Side-chain preferences of a nanobody designed against a bacterial histidine kinase domain

The starting design is a 123-residue nanobody (VHH) modelled against a bacterial protein containing a signal transduction histidine kinase dimerisation/phosphoacceptor domain. Both chains are numbered sequentially, without an antibody numbering scheme.

Target sequence: MKNESTESGFDELMRLSRQFTRQQQEHTAKERQREEQGKKVQGVLQGLKELTVSMAIEQLKPVATPEIMRKVSALRGQKGTEDLRKLISNLAYDLEKNIDLISTSTPGMAPLTRSMKTLNILMDLYFSLH

Starting nanobody: QVQLQESGGGLVQAGGSLRLSCAASGRTSILRAIGWFRQAPGKEREFVTAIYWYGDSTNYADSVKGRFTISRDNAKNTAYLQMNSLKPEDTAVYYCAGSETYLMRRQKLYAYWGQGTQVTVSS

Backbone model:
């Protein structure tokens, strides 16, 4: 009688243990599926970022300095946009300080015009990556 | 190129509100910023506020911050200036302006201008 009662209680414990394990496995499977979907989305977003950076590099070629070209090219290997934001801030600051030196009738305004075009392309890039 | 047309100016009592509109037409894809400048009698034209044409970043002169709000409706190619808590010191001709640059505060960088709309704030 004790063995039957112990086996009945043991069978209930084993049933509850299997039920708990199944519930835990279902929860873990859902978490893995969400994680795998998240990795796929991140891969697509990284590919779009690198295409967008490559397009900006082509727009920059006729107007940007070699220093700016190197800095933008380095963005391909970066996960964030902090270096781009710093580059934009420095260029914008330099342009703001120099704007009052412009004469609208002076030949040779091309370097400042190129810097303004460079800033526009970098800002357009930044907004595309946001 | 780009044409800008203001509307919504008028006479209002101090503490009142007005909403200005700036409709952009033509080659608006070249715009990067749109903004408002104002010129009071006997004073130089001054920056009021601007917003990026592509983006939500805004810039406000200290004298209007908290009272004025700039916004944009891309479907209508229109920018708006909501002016609240108006003061007699806000009396001016208000000009809508468009820039091909992201540098919002410098009048020199705005290539396109509306004709202006009078805002008069009475005591």

The nanobody lies across a mostly helical surface, chiefly through CDR3. Its Tyr102 rests against target Asn120, Met123 and Phe127 and hydrogen-bonds to Asp124, which also pairs with binder Arg32. Binder Leu103 and Leu109 cover hydrophobic patches, while Arg106 reaches target Glu96 and Asp100. All structures and binding effects here are computed predictions, not measurements. Each candidate is compared with its parent, the best design up to that point.

(1) T101V alters a CDR3 threonine that only grazes target Met116 and Asn120. The candidate is predicted to bind more tightly and becomes the parent. Valine settles against Met116, and binder Tyr102 gains a backbone hydrogen bond to target Asn120. Exchanging a hydroxyl for a methyl probably suits the nonpolar methionine.

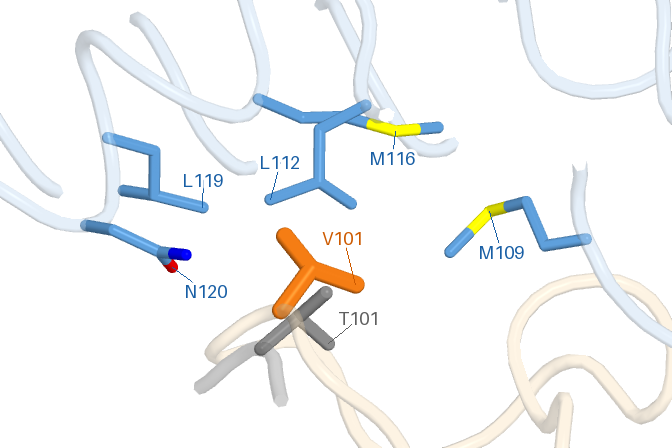
T101V near target Met116 and Asn120, with the old side chain gray, the new one orange and target residues blue. Here and below, any dashes link polar atoms that lie close in one sampled model; a bond that most other predictions lack is treated as absent in the text.

(2) Y54S removes a CDR2 ring that lightly brushes target Phe127. Predicted binding is essentially unchanged, and the parent stays. Serine also lies against Phe127, suggesting that the tyrosine ring contributes little.

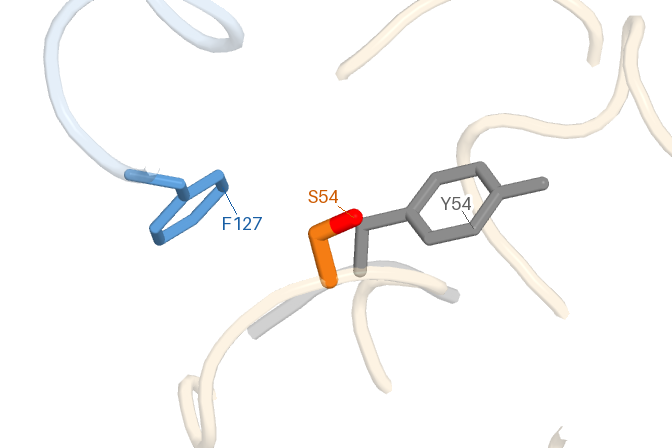
Y54S beside target Phe127.

(3) Y52H+V101T+K108S changes three binder contacts: Tyr52 with target Met123 and Phe127, Val101 with Met116, and Lys108 with the Ile102 backbone. Weaker binding is predicted. Histidine and threonine only skim the target, and serine finds no lasting partner. Reversing T101V plausibly contributes, but the effects cannot be separated.

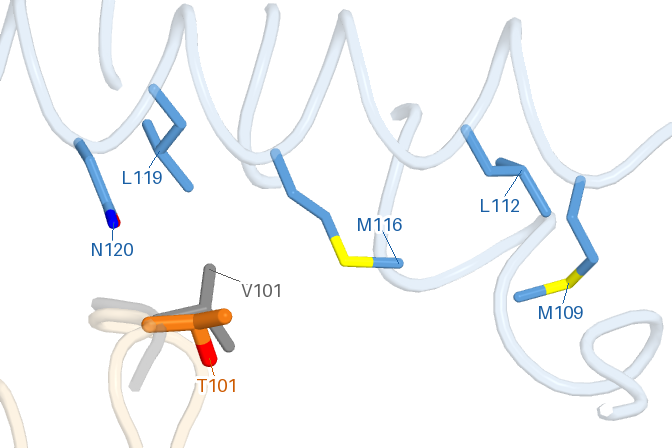
V101T near target Met116 and Asn120.

(4) Y102V shortens the CDR3 tyrosine that spans target Asn120, Met123, Asp124 and Phe127. The candidate is expected to bind much more weakly. No reliable placement emerges, so its contacts are unknown, but valine has neither the tyrosine's reach nor its hydroxyl.

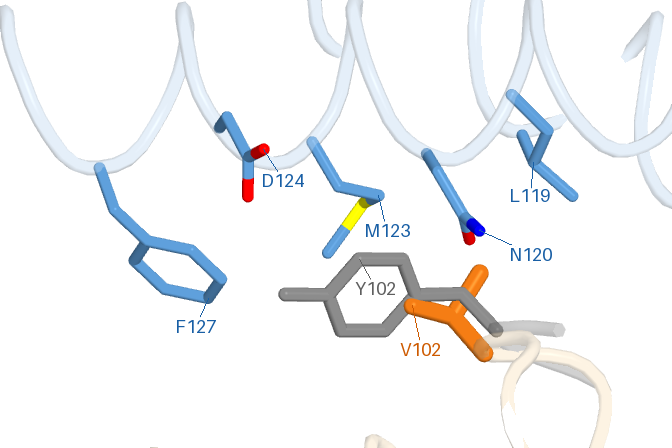
Y102V with target Asn120, Met123, Asp124 and Phe127.

(5) Y54R again replaces the binder tyrosine at the edge of target Phe127. This candidate is predicted to bind more tightly and is carried forward. Arginine lies along Phe127 and forms a salt bridge with target Asp124. The gain probably comes from a positive charge on a chain long enough to reach that carboxylate.

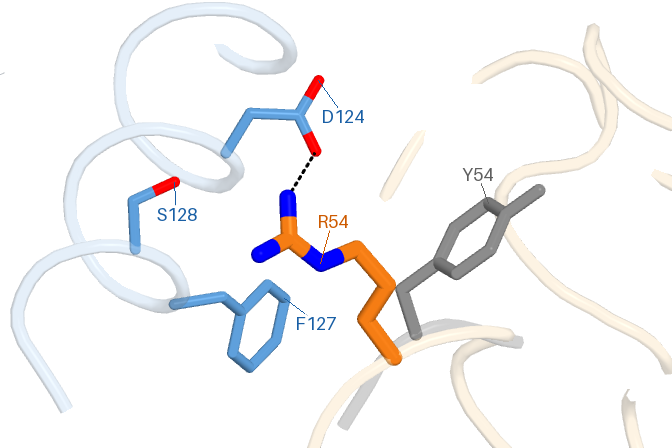
Y54R with target Asp124, Phe127 and Ser128.

(6) R32N exchanges the CDR1 arginine that touches target Asn120 and pairs with Asp124. Much weaker binding is predicted. The short, neutral asparagine loses the salt bridge and scarcely reaches Asn120. Binder Arg54 apparently cannot compensate for the missing charge.

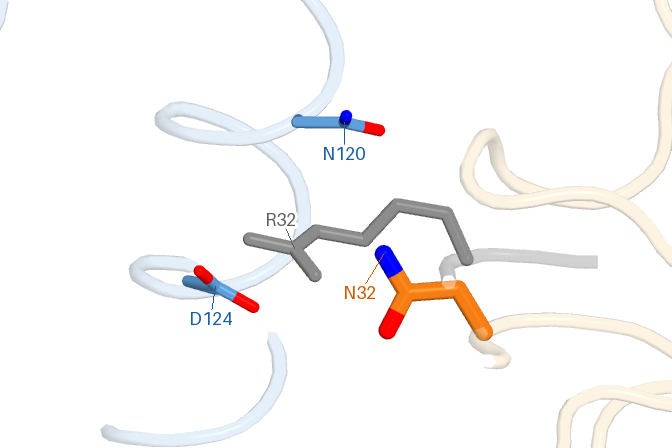
R32N near target Asn120 and Asp124.

(7) R54F puts an aromatic ring in place of the binder arginine contacting target Asp124 and Phe127. The candidate is predicted to bind more weakly. The nanobody shifts, and phenylalanine makes only glancing contact with Phe127. Loss of the salt bridge is the likely cause.

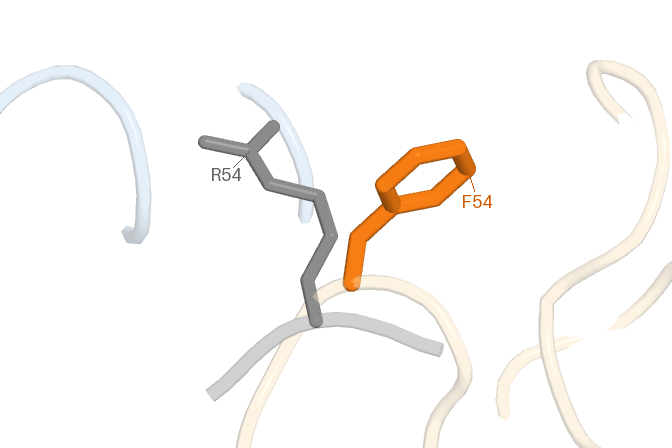
R54F, with the old binder laid onto the new pose and no target residue close enough to be drawn.

(8) V101T+K108E+A111D alters binder Val101, against target Met116; Lys108, now against target Ile99; and Ala111, which has no consistent partner. The prediction is for far weaker binding. Threonine leaves Met116, glutamate hardly reaches Ile99, aspartate remains unengaged, and binder Tyr102 loses its backbone hydrogen bond. Added negative charge may be unwelcome near this acidic surface, though no single substitution can be blamed.

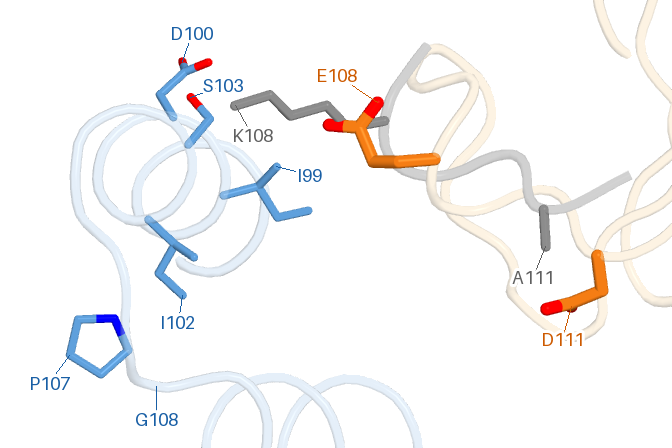
K108E+A111D near target Ile99, Asp100, Ile102 and Ser103.

(9) Y102F removes just the hydroxyl from the binder tyrosine that hydrogen-bonds to target Asp124 and contacts Asn120, Met123 and Phe127. The candidate is predicted to bind much more weakly. As with valine, the complex has no dependable arrangement. A ring alone seems insufficient, pointing to the hydroxyl's bond with Asp124 as an anchor.

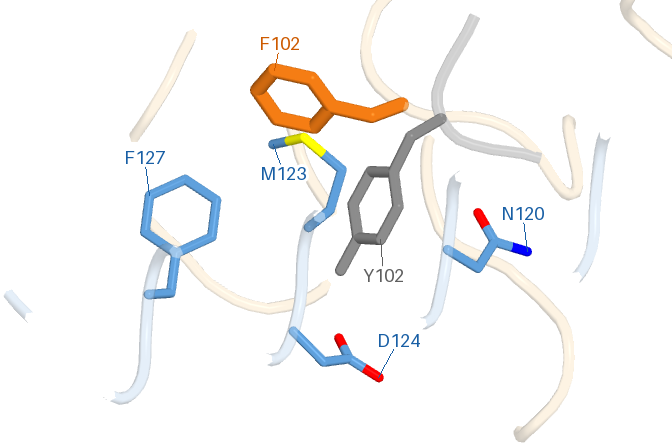
Y102F with target Asn120, Met123, Asp124 and Phe127.

(10) L103I+R106K+K108Q changes three CDR3 residues. Leu103 touches target Ala92, Leu95, Glu96 and Leu119; Arg106 touches Ile99 and pairs with Asp100; Lys108 touches Ile99. Tighter binding is predicted, and all three substitutions enter the parent. Isoleucine keeps the leucine's partners except Ala92, lysine keeps the arginine's and adds Glu96, and glutamine moves to target Met109. The loop may fit better overall, but the contacts do not show which change matters.

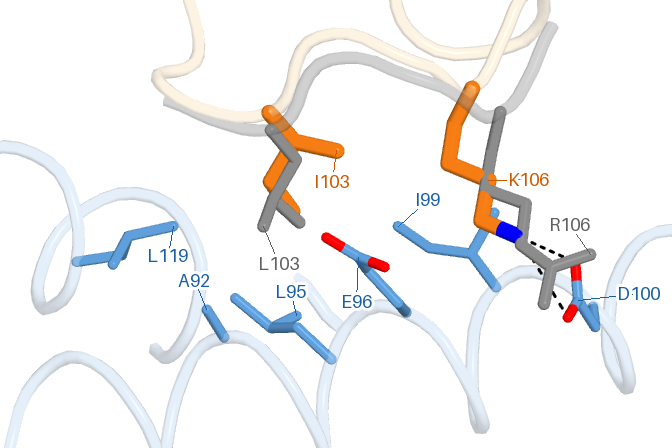
L103I+R106K with target Leu95, Glu96, Ile99, Asp100 and Leu119.

(11) L109D replaces the CDR3 leucine lying against target Ile99 and Met109. The candidate is expected to bind far more weakly. Aspartate only brushes target Ile99 and Met116, and although some contacts appear elsewhere, binder Ile103 and Lys106 both leave target Glu96. Placing a carboxylate among nonpolar side chains is probably costly.

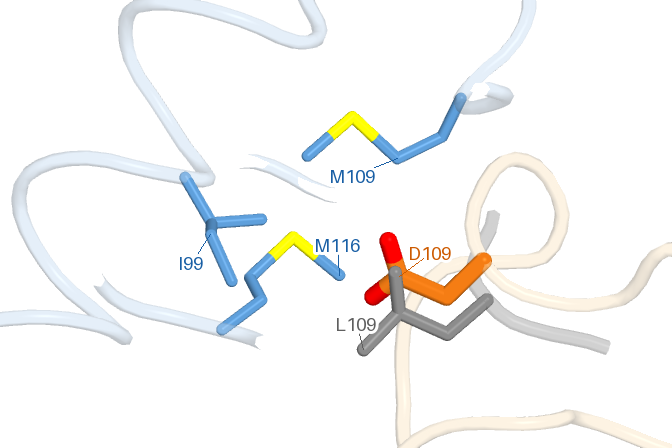
L109D among target Ile99, Met109 and Met116.

(12) K106N changes the binder lysine that touches target Glu96 and Ile99 and pairs with Asp100. Predicted binding weakens. Asparagine retains only Ile99, consistent with a need for length and positive charge to engage the acidic residues.

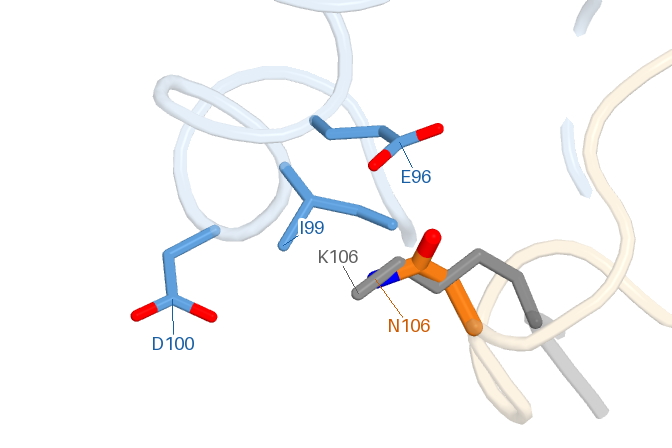
K106N with target Glu96, Ile99 and Asp100.

(13) L109P returns to the binder leucine contacting target Ile99 and Met109. This candidate is predicted to bind more weakly. Proline keeps Ile99, but both it and binder Gln108 lack contact with Met109. Being nonpolar may explain why proline fares less poorly than aspartate, although it covers less than leucine and constrains the backbone.

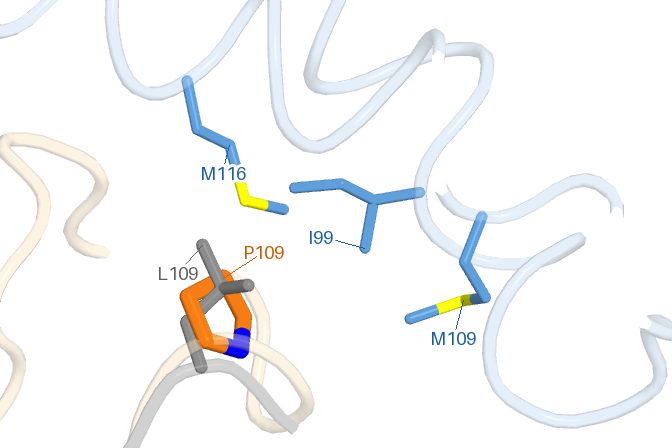
L109P among target Ile99, Met109 and Met116.

(14) R54F is tried in the current parent, where binder Arg54 hydrogen-bonds to target Ser128 as well as contacting Asp124 and Phe127. Weaker binding is again predicted. Phenylalanine loses both polar interactions and merely skims Phe127. The agreement between two backgrounds supports a role for arginine's charged tip.

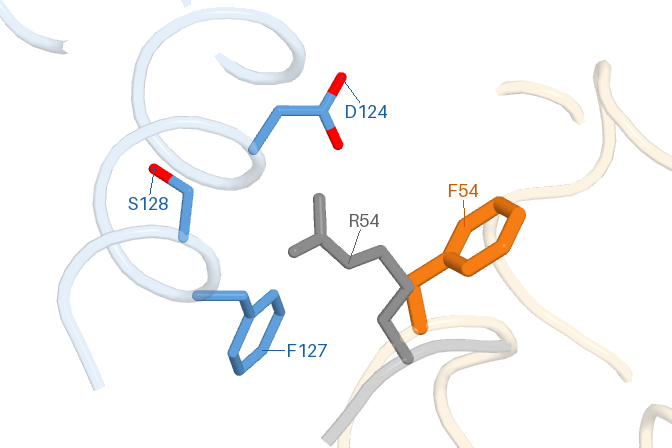
R54F with target Asp124, Phe127 and Ser128.

(15) R54S+V101D+K106N replaces binder Arg54 and Lys106, the partners of target Asp124 and Asp100, along with Val101 against Met116. The candidate is predicted to bind much more weakly. Both salt bridges disappear, although aspartate stays against Met116 and hydrogen-bonds to target Asn120. The drop is larger than for K106N alone, so the other substitutions probably add to the cost.

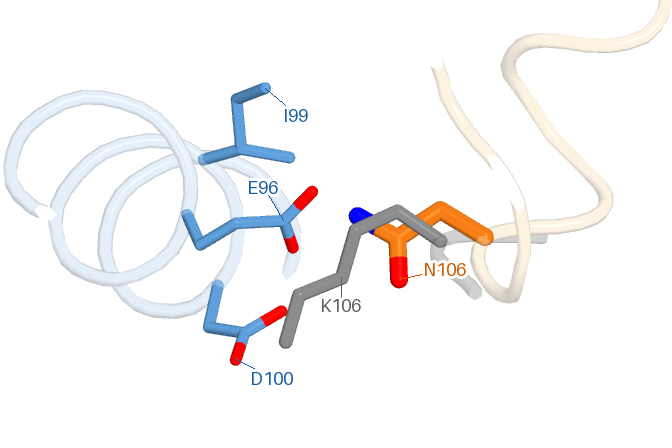
K106N near target Glu96, Ile99 and Asp100.

(16) G55Q+Y102R+L109N alters binder Gly55, at the fringe of target Phe127; Tyr102, spanning Asn120, Met123, Asp124 and Phe127; and Leu109, against Ile99 and Met109. Far weaker binding is predicted. The nanobody cannot be placed with confidence. Earlier single substitutions make the loss of Tyr102 and Leu109 plausible causes, while the effect of G55Q is unknown.

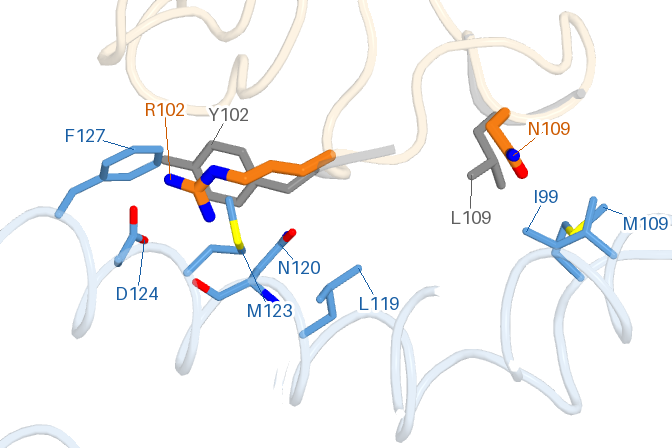
Y102R+L109N laid onto the earlier design's pose, with target Ile99, Met109, Asn120, Met123, Asp124 and Phe127.

The best design is candidate 10, carrying Y54R+T101V+L103I+R106K+K108Q. It is predicted to bind much more tightly than the starting nanobody, and its interface is modelled with confidence.

Final nanobody: QVQLQESGGGLVQAGGSLRLSCAASGRTSILRAIGWFRQAPGKEREFVTAIYWRGDSTNYADSVKGRFTISRDNAKNTAYLQMNSLKPEDTAVYYCAGSEVYIMRKQQLYAYWGQGTQVTVSS

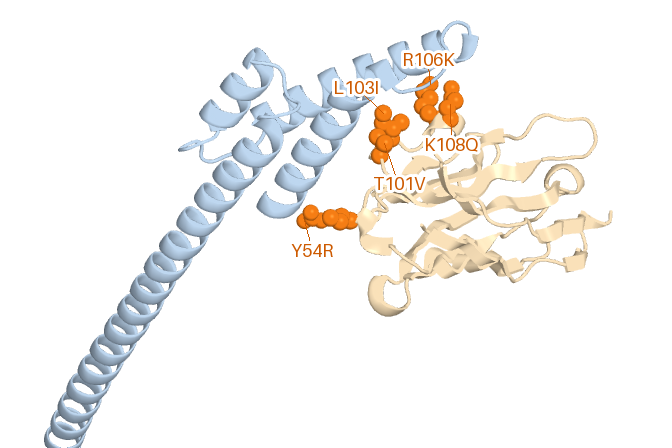
The final complex, with the target pale blue, the binder pale orange and side chains that differ from the start as orange spheres.

The predictions favor a binder that surrounds target Asp124 with a tyrosine at position 102 and arginines at 32 and 54. They also favor a long, positive side chain at 106 to meet target Asp100. Nonpolar residues carry much of the remaining interface: valine at 101 against target Met116, isoleucine or leucine at 103 against Leu95 and Leu119, and leucine at 109 against Ile99 and Met109. Glutamine at 108 is compatible, though its own contribution is unresolved. The predictions argue against replacing binder Tyr102, even with phenylalanine, neutralising the salt-bridging residues, or putting aspartate or proline at 109. More tentatively, they disfavor adding acidic residues elsewhere in CDR3.